# Reading a Greasy, Acidic Helical Surface: Worked Problems in Nanobody Design

A helical surface that is both greasy and acidic sets a binder two tasks at once. Phenylalanine rings and aliphatic side chains need nonpolar partners that cover them, while the carboxylates beside them need positive charge or hydrogen bonds. A side chain that suits one may fail the other a short distance away.

The surface here belongs to an eCIS core domain-containing protein from Candidatus Methanollivieraceae; the sequence shown may be only one of its domains. The binder is a nanobody, which makes its contacts through three loops, CDR1, CDR2 and CDR3. Every structure and every binding outcome below is computed, not measured, so whether any of these designs really binds is unknown.

Target sequence: MKILEDTKNLLSPFFPNLNLEEVLLIDGSIIGKVIMTLFGASAITFGDKIYFAERLDQSNFFNMALIGHELVHVEQYKKLGMVRFLIRYLLEFVVNLRKERTCRKAYMAISFEREAYQTEEMIFDLLISSELPRPEQ

Starting nanobody: QVQLQESGGGLVQPGGSLRLSCAASGFTLDLYYMRWYRQAPGEEREFVAFIGRGGGYTNYADSVKGRFTISRDNGKNTLYLQMNSLKPEDTAVYFCVAYDKNANASWGQGTQVTVSS

Predicted structure:
């Protein structure tokens, strides 16, 4: 599925050099479920495709921040190219496994993931402090 | 159910320091976004500080930058606010807030901070 128009309008200020129309979201994916089991991550990105473990409600601020996390990876792919991004990603993961006790900790220490978490957290902070309507439950 | 309990408030002189704690139960702190808000009498709630669930991102209101530090201790399931160089303008009830995966906010009961000579 594509990023919904309202979600694009909220996220586009954080990604001025990225064409959000080209990004494809795939929820409820087997690939996403495997990544969540091994690393505790809710999604994974390959190029301009983002795979989520669970069904994605794009109107939710938490999920908007999660999309933003993965959009950082789309930018990293564009900047480095797929080969260099994947090689650096895997090399850091392997090096981190020597220091960390779990796949999740080794994953969290990857520089690309730390950059993505920082943007995710900034997006969420801004969304909940904005004058936009907040979800109520 | 998420439960939050603030502590560490009190009376302090201008220039003094306090450390607020927010003990969490019913959830694992590292899965939630956390904020501190404050509310002075007759005023609206004001944002104080934010810490991301990954711990790498923090944000502060301009009025407290350089004086307040938000932190978390996952081992104790506790959020902290270190408040230094306190001013009379910092007098308020301080609340911690947790946001779940649906962006629903759970609020603590608050702890009173009074800065007075």
């Amino acid at each position: 599925m594509k990023i919904l128009e309202d979600t694009k309008n909220l996220l586009s200020p954080f990604f001025p050099n990225l064409n959000l129309e080209e990004v494809l979201l795939i929820d409820g994916s087997i690939i996403g479920k495997v990544i969540m089991t091994l690393f505790g991550a809710s999604a994974i990105t390959f190029g301009d495709k983002i795979y989520f473990a669970e069904r994605l409600d794009q109107s939710n601020f938490f999920n908007m921040a999660l999309i933003g996390h993965e959009l950082v990876h789309v930018e990293q792919y564009k900047k480095l190219g797929m080969v260099r991004f994947l090689i650096r990603y895997l090399l850091e993961f392997v090096v981190n496994l020597r220091k960390e006790r779990t796949c999740r900790k080794a994953y969290m220490a990857i520089s690309f993931e730390r950059e993505a978490y920082q943007t995710e957290e900034m997006i969420f902070d801004l969304l909940i402090s904005s004058e936009l309507p907040r979800p109520e439950q | 159910q998420v439960q939050l309990q603030e502590s560490g408030g009190g009376l302090v002189q201008p220039g003094g320091s306090l450390r607020l704690s927010c003990a969490a139960s019913g959830f694992t702190l590292d899965l939630y976004y956390m904020r501190w808000y404050r509310q002075a009498p007759g005023e609206e709630r004001e944002f104080v500080a934010f810490i991301g669930r990954g711990g790498g991102y923090t944000n502060y209101a301009d009025s407290v930058k350089g004086r307040f530090t938000i932190s978390r201790d996952n081992g104790k399931n506790t959020l902290y606010l270190q408040m230094n160089s306190l001013k009379p303008e910092d007098t308020a009830v301080y609340f911690c807030v947790a946001y779940d995966k649906n962006a629903n906010a759970s609020w603590g009961q608050g702890t009173q901070v009074t800065v007075s000579s």

Numbering runs sequentially along each chain, so it does not follow antibody numbering schemes. On the target, Phe61, Phe62, Phe124, Leu127 and Ile128 supply the greasy part, and Glu120, Glu121 and Asp125 the acidic part. In the starting model, the binder's Tyr33 and Arg35 (CDR1), Phe50, Arg53, Tyr57 and Asn59 (CDR2) and Tyr99 (CDR3) make most of the contacts. This design is the first current lead. Each variant is compared with the current lead, and replaces it only if predicted to bind better.

## CDR1, CDR2 and the acidic ridge

Q: After Tyr33 to Arg, Tyr57 to Lys and Asn104 to Ser, does the binder bind the target more or less avidly?

A: Less avidly, the model predicts, so the current lead stays. Arg33 in CDR1 forms salt bridges with target Glu120 and Glu121, where Tyr33 had a hydrogen bond to Glu120. In CDR2, Tyr57 packed on four target residues and hydrogen-bonded to Asp125; Lys57 only packs on Glu121. Residue 104 has no steady contact either way. The losses around position 57 may outweigh the new charge pairs, but the mutations were not separated.

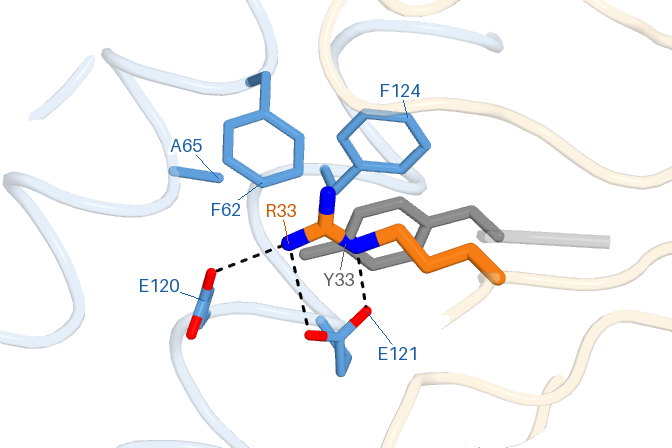
Tyr33 to Arg in the binder, with the old side chain gray, the new one orange and target residues, including Glu120, Glu121 and Phe124, blue. Only one of the repeated predictions is pictured each time, with dashes for its possible hydrogen bonds; only those that persist from model to model count as bonds in the text.

Q: Is the Leu29 to Phe variant predicted to strengthen or weaken binding to the target?

A: Neither; predicted binding stays about the same, and the current lead is kept. Position 29 lies in CDR1 but has no steady target contact as Leu or as Phe. A larger nonpolar side chain probably matters little where it meets nothing on the target.

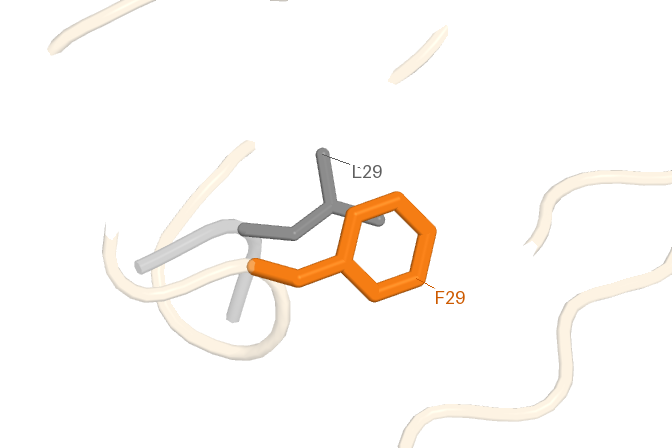
Leu29 to Phe in the binder, with no target residue close enough to be drawn.

Q: If you tried Gly52 to Lys in the binder, what outcome for binding would you anticipate?

A: Essentially no change is predicted, so the mutation is not carried forward. Gly52, in CDR2, makes only a marginal contact with target Glu121. Lys52 packs on Tyr117 and Glu120 and forms a salt bridge with Glu120. The modelled pose shifts, however, and Arg35 loses its hydrogen bond to the backbone of Asp125, while Phe50 no longer packs on Phe124. The gains and losses plausibly cancel.

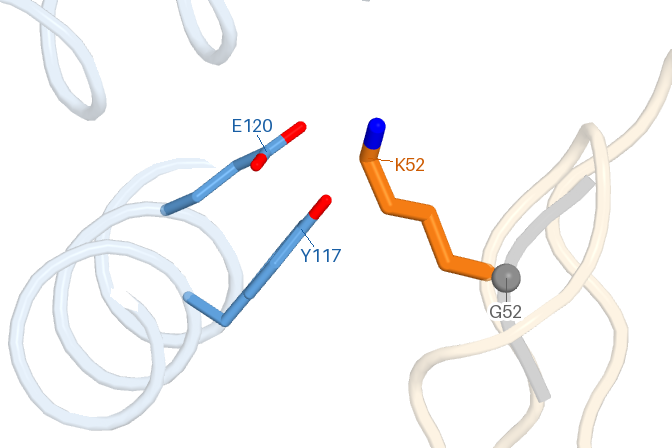
Gly52 to Lys, with the old binder laid onto the new pose and target residues Tyr117 and Glu120 drawn.

## The core contacts and the CDR2 rim

Q: How would Arg35 to Leu, Gly52 to Val and Tyr99 to Trp, made together, change the interaction with the target?

A: They would weaken it greatly, by prediction, and the current lead stands. Arg35 holds target Asp125 through a salt bridge and a hydrogen bond to its backbone, and Tyr99 packs on Phe124 and Ile128. The variant gives no reliable model of the complex, so its new contacts cannot be read. Leucine cannot pair with an acid, which may contribute, but no single mutation can be blamed.

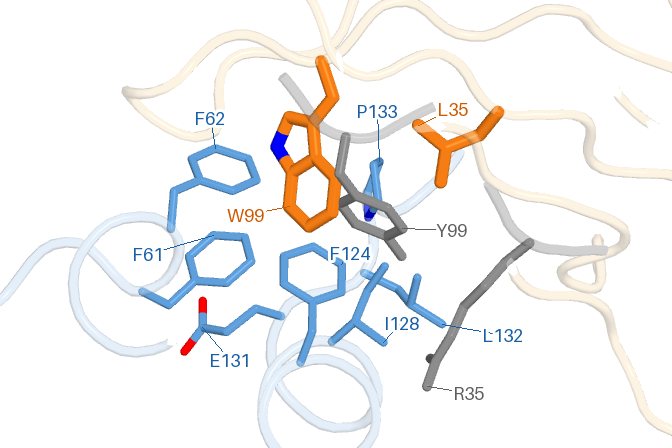
Arg35 to Leu and Tyr99 to Trp in the binder, near target residues including Phe61, Phe62, Phe124 and Ile128.

Q: After Phe50 to Lys, Arg53 to Asn and Asn59 to Tyr, does the binder bind the target more or less avidly?

A: Apparently neither; predicted binding looks unchanged, and the current lead stays. All three positions are in CDR2. Lys50 swaps packing on Phe124 and Asp125 for salt bridges with Glu121 and Asp125. Asn53 gives up a salt bridge with Glu120 for a backbone hydrogen bond to Glu121, and Tyr59 packs on Glu121 instead of hydrogen-bonding to Asp125. The pose also shifts. Charge gained at one position and lost at another may balance out.

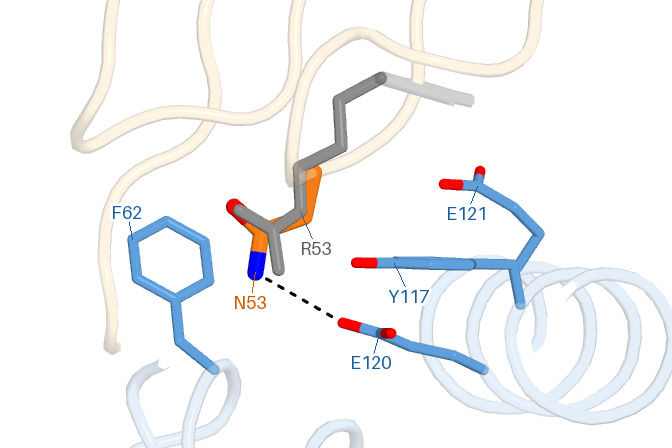
Arg53 to Asn in the binder, with target residues Phe62, Tyr117, Glu120 and Glu121 drawn.

Q: Is the Gly54 to Asp variant predicted to strengthen or weaken binding to the target?

A: Predicted to strengthen it, so this variant becomes the current lead. Gly54, in CDR2, offers only a backbone hydrogen bond to target Glu121. Asp54 keeps that bond, packs on Met108 and forms a salt bridge with Arg104. An acid is usually a poor choice on an acidic surface, but here it reaches a basic residue, which probably accounts for the gain.

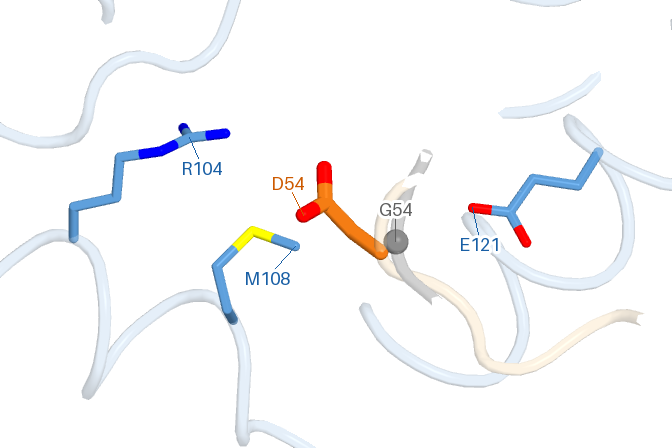
Gly54 to Asp in the binder, with target residues Arg104, Met108 and Glu121 drawn.

## CDR3 over the phenylalanines

Q: If you tried Lys101 to Asp, Asn102 to Leu and Ala103 to Phe in the binder, what outcome for binding would you anticipate?

A: A large decline is predicted, and the current lead stays. Ala103 packs only on target Phe61, whereas Phe103 also covers Phe124, Leu127 and Ile128. Against that, the hydrogen bonds from positions 101 and 102 to Asn60 disappear, as does Arg53's salt bridge with Glu120. Asp101 packs on Phe62 but adds negative charge to an acidic neighborhood, a likely drawback. The three effects remain entangled.

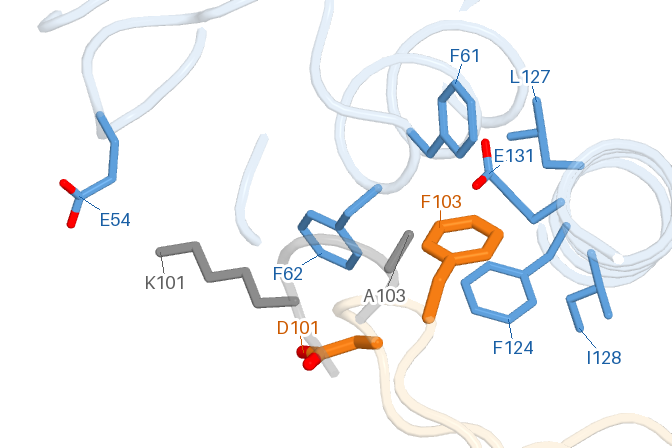
Lys101 to Asp and Ala103 to Phe in the binder, near target residues including Phe61, Phe62, Phe124 and Ile128.

Q: How would Ala103 to Ile change the interaction with the target?

A: It would weaken it greatly, according to the model, so Ala103 remains in the current lead. Ile103 packs on target Asn60 rather than Phe61. Phe50 also loses Ile128, Asp54 loses its packing on Met108, and Asn102 loses its hydrogen bond to Asn60. A nonpolar side chain set against a polar asparagine is probably a poor match.

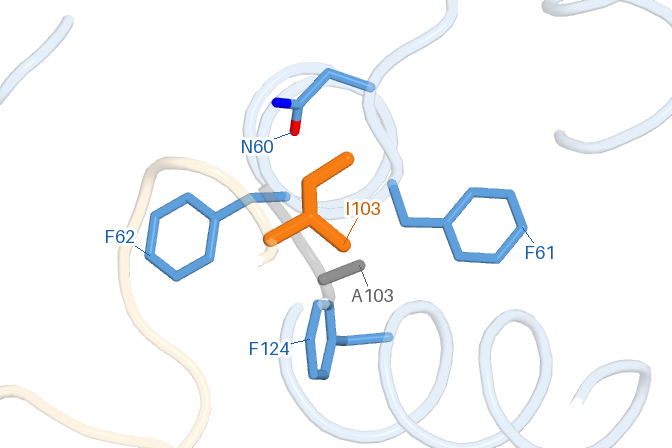
Ala103 to Ile in the binder, with target residues Asn60, Phe61, Phe62 and Phe124 drawn.

Q: After Tyr99 to Leu, does the binder bind the target more or less avidly?

A: Much less avidly, it is predicted, and the current lead keeps Tyr99. This CDR3 residue packs on target Phe124 and Ile128, and Leu99 packs on the same two. The contacts therefore do not explain the size of the drop. Losing the aromatic ring may matter, but that is only an inference.

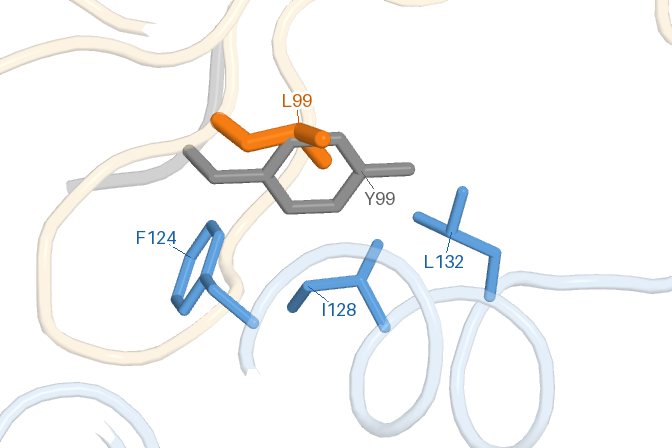
Tyr99 to Leu in the binder, with target residues Phe124, Ile128 and Leu132 drawn.

## Back to CDR1, and the CDR3 tip

Q: Is the variant with Tyr33 to Phe, Phe50 to Tyr and Gly52 to Val predicted to strengthen or weaken binding to the target?

A: Predicted to weaken it, and by a wide margin; the current lead is unchanged. Tyr33 hydrogen-bonds to target Glu120, and Phe50 packs on Phe124, Asp125 and Ile128. No dependable model emerges for the variant, so its contacts cannot explain the result. Phe33 lacks the hydroxyl needed for a side-chain hydrogen bond, one possible factor among three mutations.

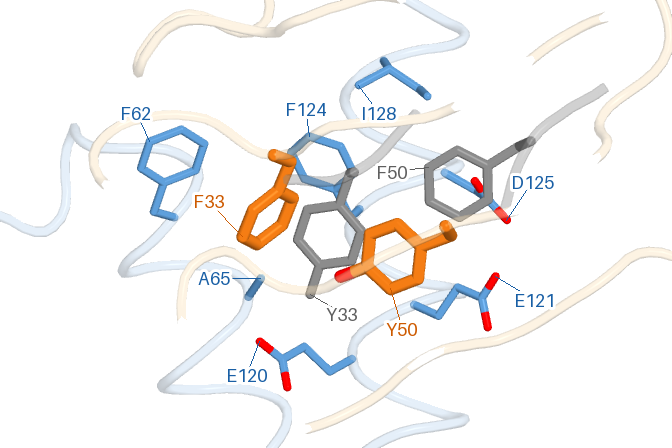
Tyr33 to Phe and Phe50 to Tyr in the binder, near target residues including Glu120, Glu121, Phe124 and Asp125.

Q: If you tried Tyr33 to Leu in the binder, what outcome for binding would you anticipate?

A: A decline is predicted, and Tyr33 stays in the current lead. Leu33 still packs on target Glu121 and Phe124, but the hydrogen bond to Glu120 is gone. Asp54's packing on Met108 and Tyr57's backbone hydrogen bond to Glu121 are lost too. The likely reason is that leucine has no polar group to offer the acidic side chains.

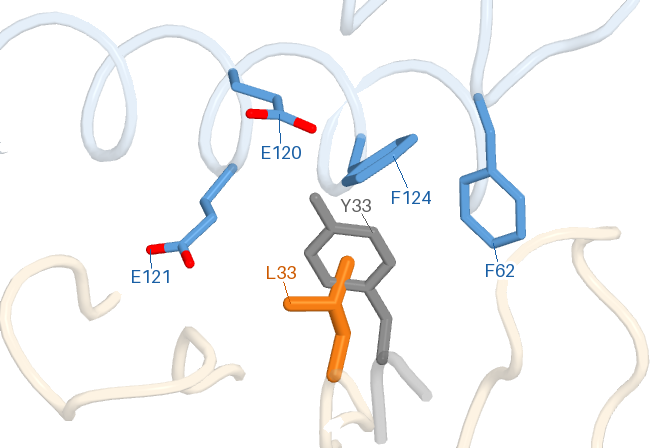
Tyr33 to Leu in the binder, with target residues Phe62, Glu120, Glu121 and Phe124 drawn.

Q: How would Lys101 to Ile change the interaction with the target?

A: It would weaken it greatly, by prediction, so the current lead retains Lys101. That CDR3 residue makes a backbone hydrogen bond to target Asn60. Ile101 packs on Phe62 instead, while Asn102 loses its own hydrogen bond to Asn60 and Phe50 loses Ile128. One new nonpolar contact seems a poor exchange for those losses.

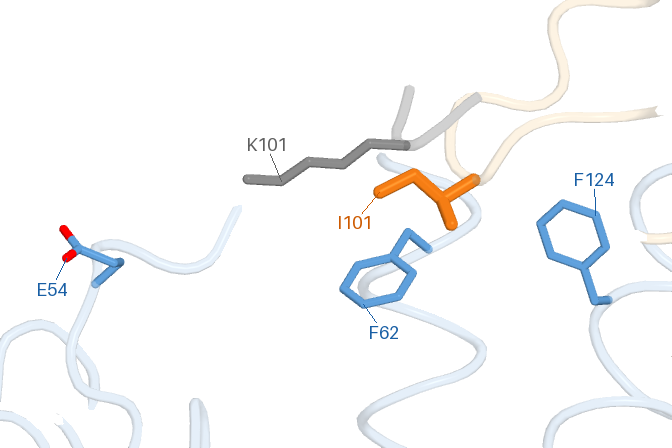
Lys101 to Ile in the binder, with target residues Glu54, Phe62 and Phe124 drawn.

## Both ends of the site together

Q: After Tyr33 to Arg, Lys101 to Pro and Ala103 to Phe, does the binder bind the target more or less avidly?

A: More avidly, the prediction says, and this variant becomes the current lead. Arg33 forms salt bridges with target Glu120 and Glu121, Pro101 packs on Phe62, and Phe103 spreads over Phe61, Phe124, Leu127 and Ile128. Arg53 also gains a salt bridge with Glu121. Some backbone hydrogen bonds and Asp54's packing on Met108 are lost. Matching charge to acids and an aromatic ring to the greasy patch plausibly outweighs this, though the credit cannot be divided among the three.

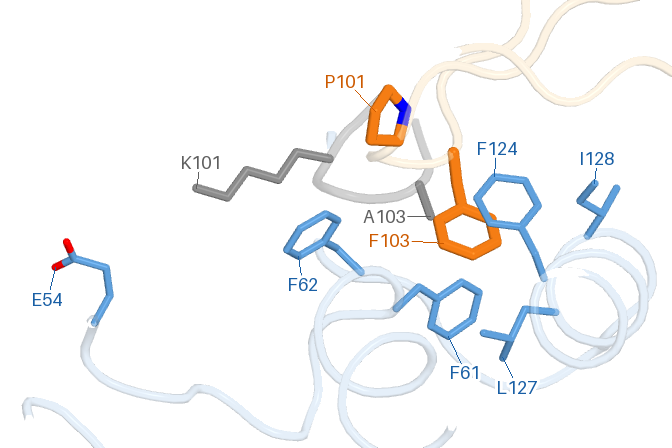
Lys101 to Pro and Ala103 to Phe in the binder, near target residues including Phe61, Phe62, Phe124 and Ile128.

Q: Is the Gly52 to Lys variant, now built on the new lead, predicted to strengthen or weaken binding to the target?

A: Predicted to weaken it greatly, so Gly52 stays. The same mutation was about neutral in the starting design. Here it yields no trustworthy model, and the contacts cannot say why. Arg33 and Arg53 already serve Glu120 and Glu121, so a further positive charge may be surplus.

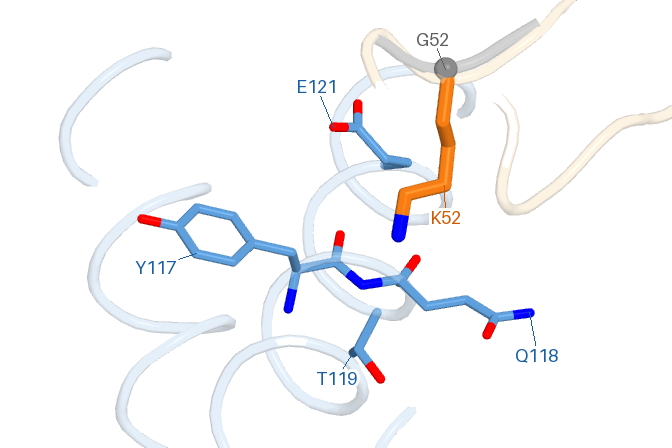
Gly52 to Lys, with the variant laid onto the earlier design's pose and target residues Tyr117, Gln118, Thr119 and Glu121 drawn.

Q: If you tried Phe103 to Tyr in the binder, what outcome for binding would you anticipate?

A: A decline is predicted, and the current lead keeps Phe103. Tyr103 retains all of the packing, adds Phe62, and hydrogen-bonds to the backbone of target Phe61. On contacts alone it should look better, so they do not explain the result. Placing a polar hydroxyl in greasy surroundings may carry a cost.

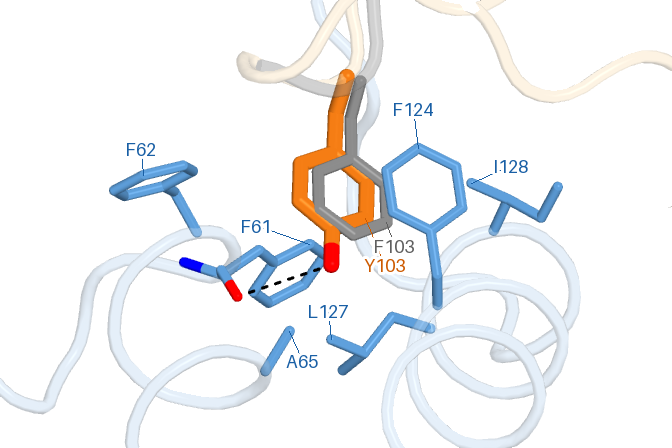
Phe103 to Tyr in the binder, near target residues including Phe61, Phe62, Phe124, Leu127 and Ile128.

Q: How would Arg33 to Ser change the interaction with the target?

A: It would weaken it, the model suggests, so Arg33 is kept. Ser33 replaces salt bridges with target Glu120 and Glu121 by one hydrogen bond to Glu121, and still packs on Phe124. Nearby, Phe50 loses Ile128 and Arg53 no longer packs on Tyr117. The small, neutral serine probably answers the two acids less well than arginine does.

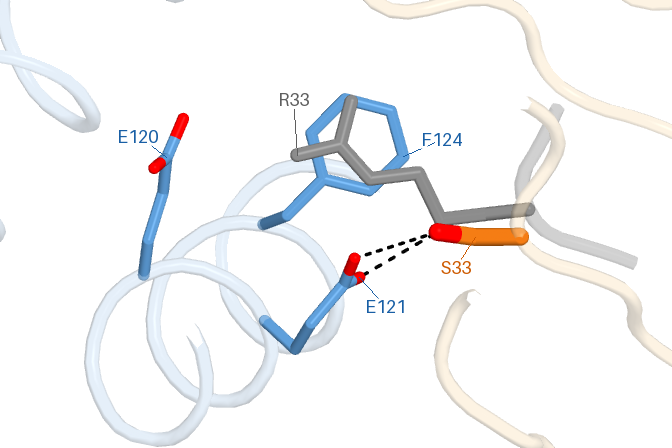
Arg33 to Ser in the binder, with target residues Glu120, Glu121 and Phe124 drawn.

Q: After Arg35 to Leu, Tyr99 to Asn and Pro101 to Ala, does the binder bind the target more or less avidly?

A: Far less avidly, by prediction, and the current lead stands. Leu35 still packs on target Ile128 but loses the salt bridge with Asp125 and the hydrogen bonds to the Asp125 backbone and to Ser129. Asn99 keeps Ile128 but not Phe124, while Ala101 still packs on Phe62. Losing the charge opposite Asp125 is a likely contributor, though the mutations were made together.

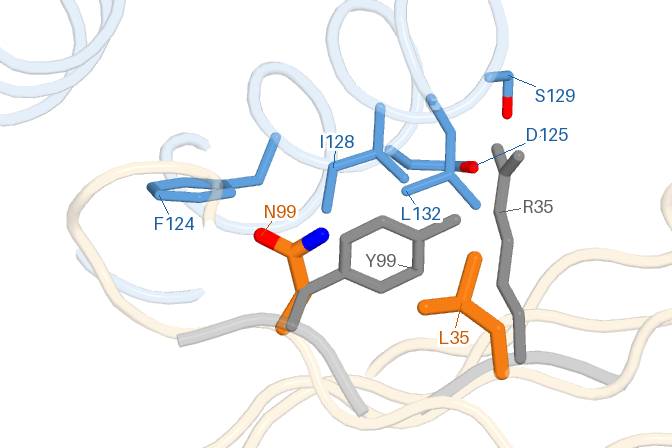
Arg35 to Leu and Tyr99 to Asn in the binder, near target residues including Phe124, Asp125, Ile128 and Ser129.

## What this target wants from a binder

The best design overall is the last lead, which carries Tyr33 to Arg, Gly54 to Asp, Lys101 to Pro and Ala103 to Phe. It is predicted to bind far better than the starting nanobody.

Final nanobody: QVQLQESGGGLVQPGGSLRLSCAASGFTLDLYRMRWYRQAPGEEREFVAFIGRDGGYTNYADSVKGRFTISRDNGKNTLYLQMNSLKPEDTAVYFCVAYDPNFNASWGQGTQVTVSS

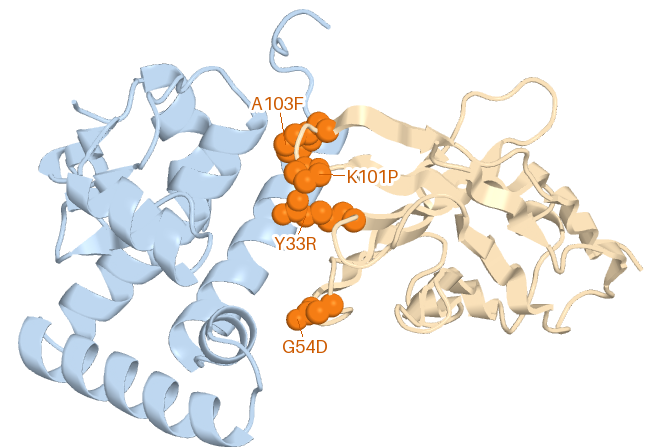
The whole final complex, with the target pale blue, the binder pale orange, and the side chains that differ from the start shown as orange spheres.

The predictions favor positive charge facing the target's acids. At binder position 33, Arg is preferred to Ser, and Tyr to Leu; Arg was never compared with Tyr alone. Arg35 is best kept for Asp125, since both variants that replaced it with Leu fell sharply, though always alongside other mutations. Arg53 pairs with Glu120 and Glu121 in the final model.

For the greasy patch, they favor Tyr at position 99 and Phe at 103. Phe103 appeared in both a failing and an improving combination, so its neighbors matter; Ile was much worse than Ala there, and Tyr worse than Phe. At position 101, Ile is disfavored against Lys, and Pro is supported only as part of a combination. Phe50 packs usefully, yet its exchange for Lys was tolerated in one mixed variant.

Asp54 helped on its own when introduced, beside target Arg104, although its contacts do not feature in the final modelled interface. Gly52 is best left alone, because Lys there went from neutral to harmful as the design changed. What to avoid, then, is a nonpolar side chain facing the acids, a hydroxyl added at position 103, and any assumption that a mutation will behave the same way in a new background.